The binder covers a surface made mostly of loops on bacterial dTDP-4-dehydrorhamnose 3,5-epimerase, where a stretch near the N-terminus runs beside a loop from the middle of the chain.

Target sequence: MTSLSQPFLGAHLLKPKVFEDARGDFVKTFHSGAFAELGIPFAPAEEFFSTSRKGVLRGMHFQLPPHDHAKLVYCIRGRVLDVLVDLRKTSPTYRQVASAELSCENHHQFYIPSGVAHGFLALEDNSVMVYKTTTVYAPSHDAGIRWDSFDFNWGTTAPIISPRDTAFSPLADFVSPF

The starting design is a helical minibinder of 74 residues: SAKEVLKKIYDAYAEEQFATAKLSKEEQEKILKAMKARYEEIADDFKGFSAKEIVKELIKRNGYFGGLEELVKQ

The two are predicted to dock like this:
């Protein structure tokens, strides 16, 4: 497990250990010892995945305190443009945006600390994103900011988005509790 | 002062990111401006904190940044 970069303080773009042979590959996506060696305090409580068609945009999501959480996200089929927005008021990168392509070909992962909003644009049909989170879903604390309300070029003007995700407040109006 | 400690931490983080990221000079200047505005805005929240206390609080809120403790020992 290697940290390729820290786009925000405590956020990591990760490359997991990959073993390849004639049958395919084996990807060790999470290992508690490896995360401890990187100084990443990750103790997952819930795991789920989504399947998205090309052009689907999901985000920008986070959970509010006291149900806030860190996430580990990665793409096991297809590829996505994965985007983070730093909402932590004491962070040197507060309100800044970072992105990376996550794919089944590159195996890259984002570790996303509490207080960082997450979203993605599916770049291929049948893109599968896996999530591990440190607190379970709390519907009364599930929140977001609007996908097109910060300085970032997604490469599309007509993504496929849920009504919920289109209805989030813009970043400029968001009063951060982080 | 708390502002001086925060400036050291934010500048060190910026230098590390610019060394590894492919950013134009214009993009770097934009980021540095935003960081300066940030630590100037929050400095009063850390009034009276020692350098060690500021480091501890930033790690708690934002996560670990390598060499952070060494940066503020001076």

All structures and binding effects here are computed, and would need experiments to confirm them. Each mutant is made from the baseline, the best design so far, and compared with it. Target residues are labelled as such; all others belong to the binder.

## Mutant 1

Q: Met35, in helix 2, rests on target Pro92. Would Met35→Tyr be considered an affinity-maturing change?

A: Yes, predicted affinity rises greatly, and Tyr35 joins the baseline. It touches both target Pro92 and Thr93, so the broad ring probably covers this loop better than a flexible methionine.

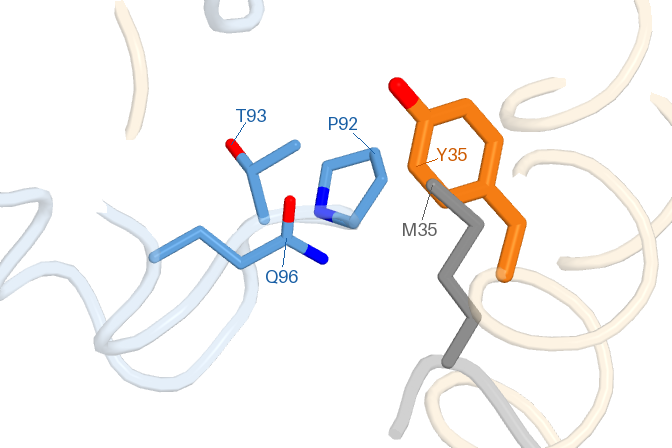
Met35→Tyr beside target Pro92, Thr93 and Gln96, with the old side chain gray, the new one orange and target residues blue. The close-ups each come from a single predicted structure, whose polar contacts are dashed; the text counts only contacts that most of the models share.

## Mutant 2

Q: Glu16, in helix 1, touches and hydrogen-bonds to target Gln6. Might you tell me if Glu16→Ile makes a weaker binder?

A: Not weaker, just about equivalent in the prediction, so the baseline stands. Isoleucine keeps the contact without the hydrogen bond, suggesting that the bond adds little or that nonpolar packing compensates.

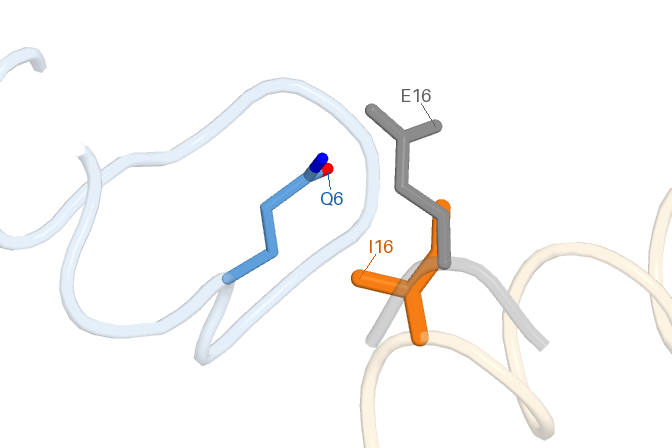
Glu16→Ile beside target Gln6.

## Mutant 3

Q: Ile42 in helix 2 touches target Thr90, while loop residues Tyr64 and Phe65 touch target Pro41 and Leu9, respectively. With Ile42→Leu, Tyr64→Glu and Phe65→Met as the only differences, would binding remain the same?

A: No, it is predicted to decrease. Leu42 still meets target Thr90, but Glu64 has no lasting contact and Met65 only grazes target Leu9. Losing the two rings may be the cost, though neither is tested alone.

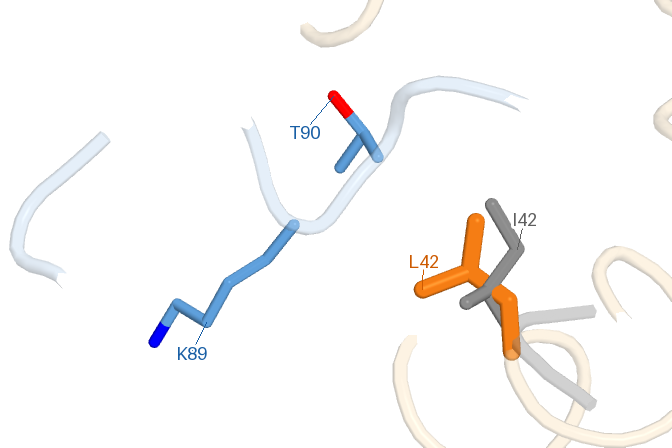
Ile42→Leu beside target Lys89 and Thr90.

## Mutant 4

Q: Arg38, in helix 2, hydrogen-bonds to the backbone of target Lys89 and lies against target Pro92 and Tyr94. Glu53 and Gly67 have no regular target partner. Would Arg38→Phe, Glu53→Gln and Gly67→Asn mature affinity?

A: No, they severely erode predicted affinity, and the binder cannot be placed reliably. Phenylalanine's ring cannot donate arginine's hydrogen bond, which is a plausible but unproven cause.

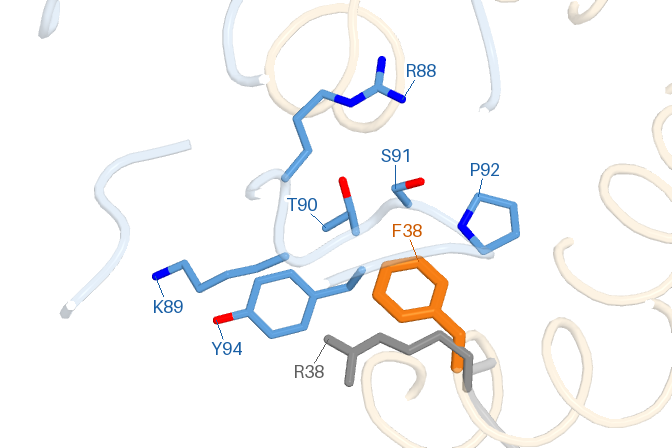
Arg38→Phe, overlaid on the earlier pose, near target Lys89, Pro92 and Tyr94.

## Mutant 5

Q: Glu16 bonds to target Gln6, and Phe46 touches target Thr90. Arg61, in helix 3, also touches that threonine, bonds to the backbone of target Phe178 and sits near the like-charged target Lys89. Do Glu16→Gln, Phe46→Leu and Arg61→Val make a weaker binder?

A: Yes, a much weaker one, as modelled. Gln16 keeps the bond, Leu46 loses its contact, and Val61 meets target Arg88 and Phe178. Thinner packing around target Thr90 may contribute.

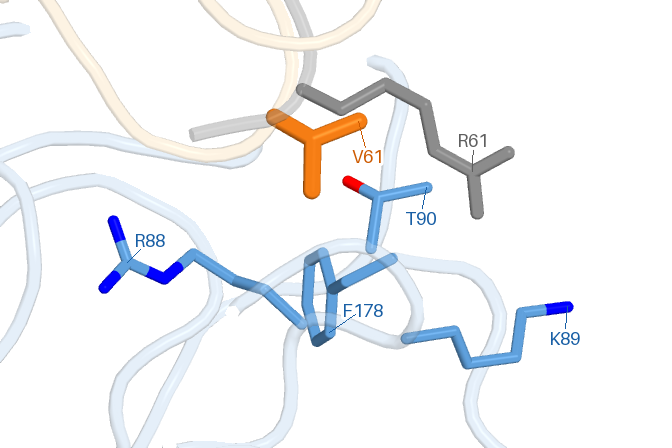
Arg61→Val among target Arg88, Lys89, Thr90 and Phe178.

## Mutant 6

Q: In helix 1, Tyr13 hydrogen-bonds to the target backbone from Gln6 to Leu9 and touches target Pro92, while Thr20 skims target Ser3 to Gln6. Tyr64 meets target Pro41. Would binding stay the same after Tyr13→His, Thr20→Ser and Tyr64→Arg?

A: No, computed binding falls sharply. His13 keeps some packing but no backbone bonds, Ser20 touches target Ser5, and Arg64 makes only glancing contacts. Histidine's shorter reach could be part of the explanation.

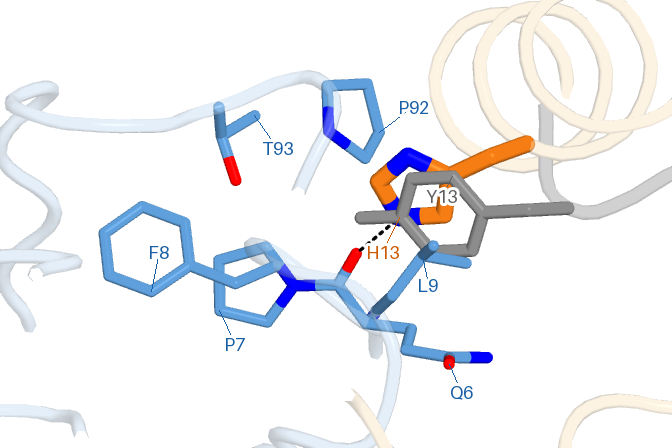
Tyr13→His beside target Gln6 to Leu9, Pro92 and Thr93.

## Mutant 7

Q: Ala34 in helix 2 has no lasting contact, Arg61 lies by target Lys89, Thr90 and Phe178, and Phe65 rests on target Leu9. Would Ala34→Glu, Arg61→Tyr and Phe65→Tyr count as affinity-maturing?

A: Yes, they mature predicted affinity, and all three enter the baseline. Tyr61 lies against target Arg88 and Phe178, its backbone hydrogen-bonding to the arginine. Tyr65 keeps target Leu9, and Glu34 brushes target Gln96. Trading a repelled charge for a ring may help, but the credit cannot be divided.

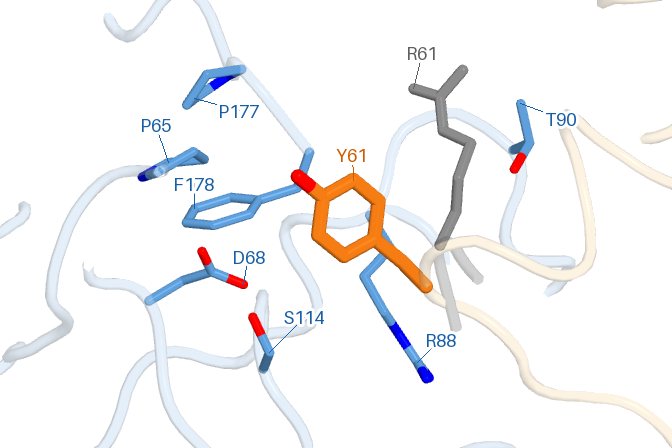
Arg61→Tyr near target Arg88, Thr90, Ser114 and Phe178.

## Mutant 8

Q: Asn62, in helix 3, hydrogen-bonds to the side chain and backbone of target Thr90 and touches target Ser91. Could you tell me whether Asn62→Leu weakens binding?

A: Yes, the prediction is a weaker binder. Leucine fits against target Arg88, Thr90 and Ser91, but in this setting the packing apparently does not repay the lost hydrogen bonds.

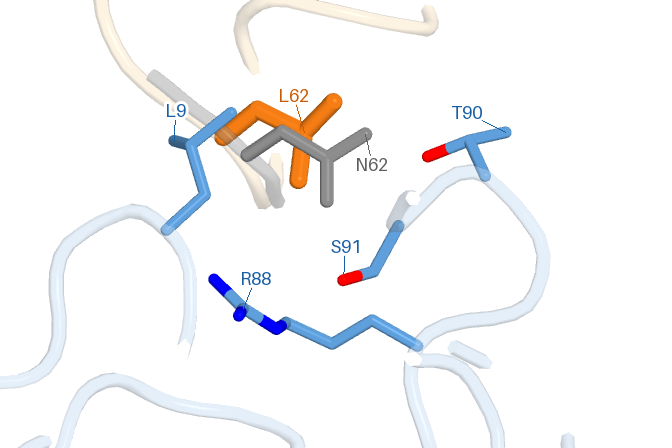
Asn62→Leu beside target Leu9, Arg88, Thr90 and Ser91.

## Mutant 9

Q: Ile42 touches target Thr90, Tyr61 meets target Arg88 and Phe178, and Gly67 lacks a steady partner. If Ile42→Leu, Tyr61→Arg and Gly67→Asn were the only differences, would binding hold level?

A: No, it is expected to drop steeply. Leu42 keeps its contact and Asn67 gains none, while Arg61 leaves the tyrosine's partners for target Thr90. That points to position 61 without isolating it.

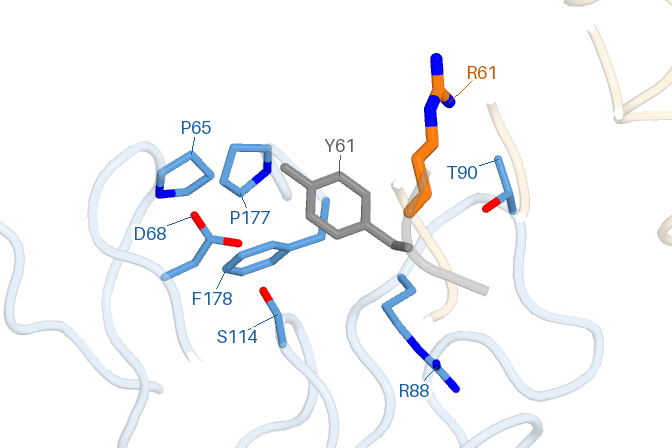
Tyr61→Arg near target Arg88, Thr90 and Phe178.

## Mutant 10

Q: Gln17, in helix 1, bonds to the backbone of target Gln6 and, like Tyr65, touches target Leu9. Glu57 grazes target Thr90. Would Gln17→Met, Glu57→Gln and Tyr65→Leu mature affinity?

A: No, modelled affinity erodes badly. Met17 touches target Gln6 and Leu9 without the bond, Gln57 stays marginal, and Leu65 loses contact. The missing bond and the missing ring are both candidate causes.

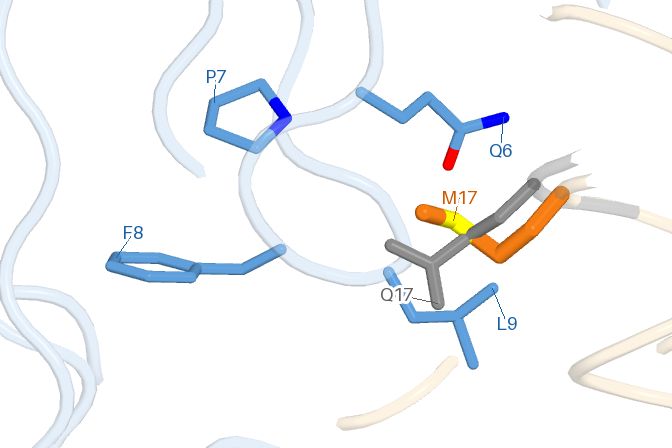
Gln17→Met beside target Gln6 to Leu9.

## Mutant 11

Q: Gln17 bonds to the backbone of target Gln6, and Asn62 to target Thr90. Do Gln17→Arg and Asn62→Leu together make a weaker binder?

A: Not weaker; predicted to be stronger, in fact, and both join the baseline. Arg17 bonds to the backbone of target Gln6 and Pro7, while Leu62 rests on target Arg88 and Ser91. Since Asn62→Leu alone is unfavorable, Arg17 makes the difference here, probably because its long side chain offers hydrogen bonds to neighboring carbonyls.

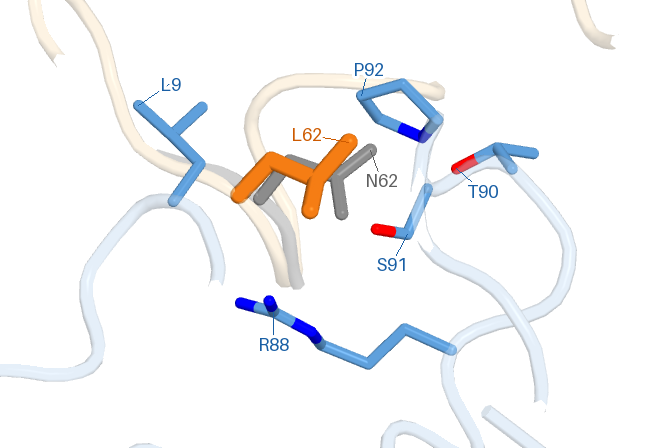
Asn62→Leu near target Arg88, Thr90, Ser91 and Pro92.

## Mutant 12

Q: Tyr61 now touches target Arg88, Ser114 and Phe178. If Tyr61→His were the only difference from the baseline, would binding remain the same?

A: No, computed binding decreases. His61 still touches target Arg88 and Phe178, but loses target Ser114 and the hydrogen bond to the arginine. The larger ring seems to fill this site better.

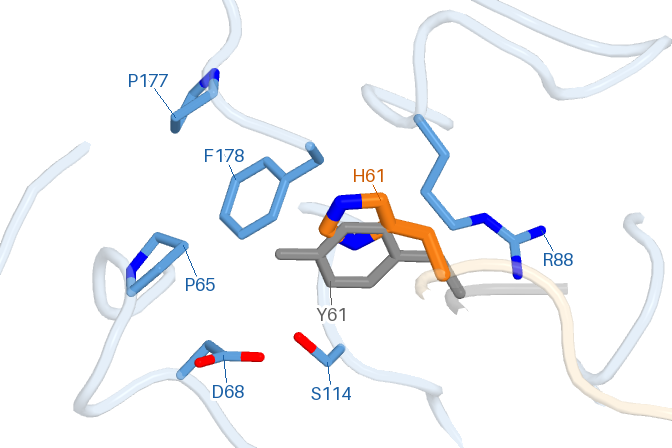
Tyr61→His near target Arg88, Ser114 and Phe178.

## Mutant 13

Q: Arg17 bonds to the target backbone, Thr20 bonds to target Gln6 and touches target Ser3 and Ser5, and Phe46 meets target Thr90. Would Arg17→Ala, Thr20→Ala and Phe46→Arg be affinity-maturing?

A: No, predicted affinity falls a long way, and no trustworthy bound arrangement emerges. Alanine side chains cannot supply those hydrogen bonds, and arginine puts a charge in place of a nonpolar ring, so any of the replacements could contribute.

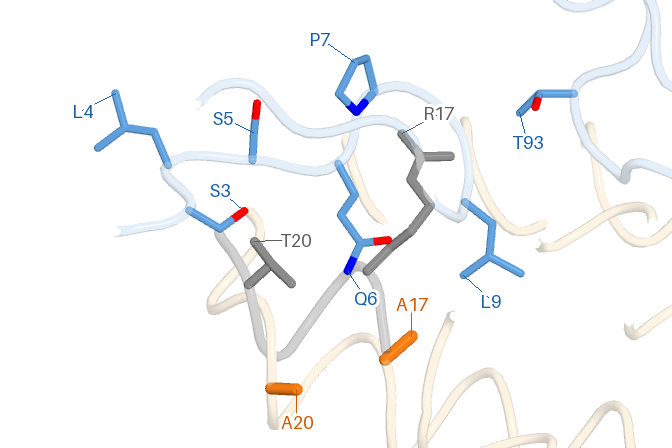
Thr20→Ala and Arg17→Ala, overlaid on the earlier pose, beside target Ser3 to Pro7.

## Mutant 14

Q: Ala21, in a loop, touches target Ser5, Leu58 in helix 3 touches target Thr90, and Tyr65 touches target Leu9. Might Ala21→Trp, Leu58→Thr and Tyr65→Leu weaken the binder?

A: Yes, it is modelled as far weaker. Trp21 spreads over target Ser3 to Gln6, but Thr58 scarcely reaches its partner and Leu65 disengages. The added coverage may fail to offset those losses, or the bulky ring may itself disturb the fit.

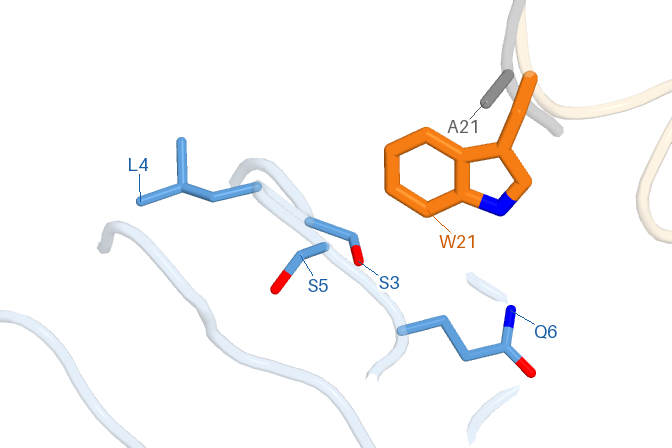
Ala21→Trp beside target Ser3 to Gln6, with the old binder overlaid on the new pose.

## Mutant 15

Q: Tyr13 now rests on target Leu9 and Pro92, and Leu62 on target Arg88 and Ser91. Would binding be unchanged by Tyr13→Phe and Leu62→Tyr?

A: No, it is predicted to decline. Phe13 keeps the same partners, and Tyr62 even adds target Leu9 and a bond to the backbone of target Ser91. These contacts do not explain the result, although elsewhere Thr20 loses its bond to target Gln6.

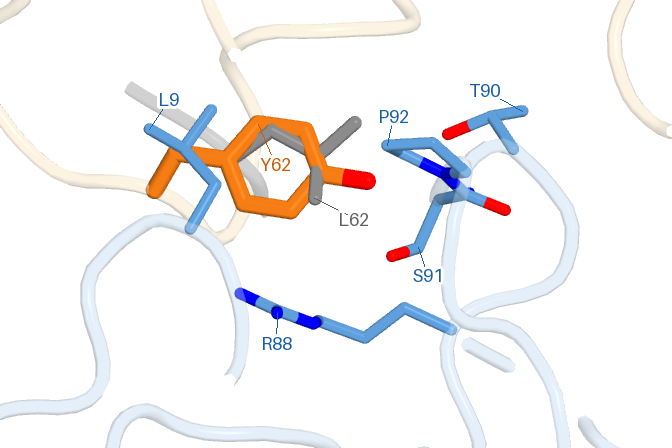
Leu62→Tyr near target Leu9, Arg88 and Ser91.

## Mutant 16

Q: Leu62 sits against target Arg88 and Ser91. Would Leu62→Ile be considered an affinity-maturing change?

A: No, it greatly erodes computed affinity. Ile62 meets target Leu9, Gly10 and Pro113 instead, and Arg17 loses its bonds to the target backbone. Isoleucine branches closer to the main chain, which may shift how the binder sits.

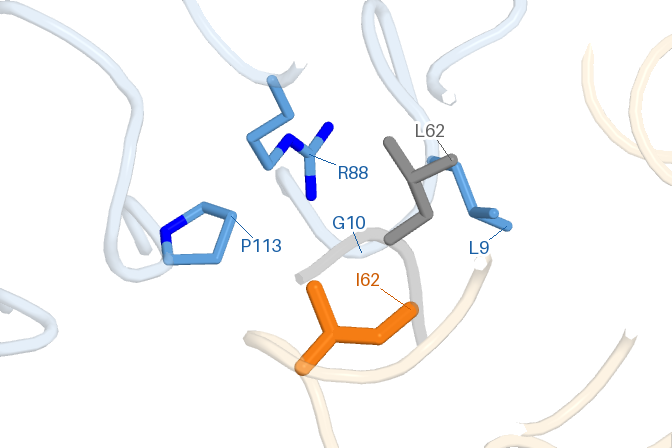
Leu62→Ile near target Leu9, Gly10, Arg88 and Pro113, with the old binder overlaid on the new pose.

## What the predictions favor

The best design is mutant 11, predicted to bind far better than the start. It carries Gln17→Arg, Ala34→Glu, Met35→Tyr, Arg61→Tyr, Asn62→Leu and Phe65→Tyr.

Final sequence: SAKEVLKKIYDAYAEERFATAKLSKEEQEKILKEYKARYEEIADDFKGFSAKEIVKELIKYLGYYGGLEELVKQ

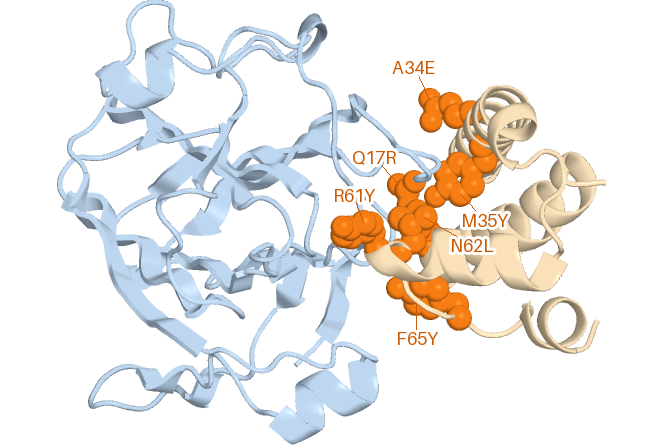
The final complex, with the target pale blue, the binder pale orange and side chains that differ from the start as orange spheres.

Along the target's N-terminal stretch, the predictions favor hydrogen bonding from Arg17 and Thr20, with the rings of Tyr13 and Tyr65 against target Leu9. Position 16 tolerates either glutamate or isoleucine.

On the target's central loop, they favor tyrosine at 35 over target Pro92, and at 61 against target Arg88 and Phe178. Tyr10 and Arg38 bond to this loop's backbone, while nonpolar Ile42, Phe46 and Leu58 surround target Thr90. Leucine at 62 appears in an improved design only alongside Arg17.

The clearest things to avoid are histidine at 61 and isoleucine at 62. Combined replacements also argue, less directly, against giving up Arg38 or the rings at 46 and 65.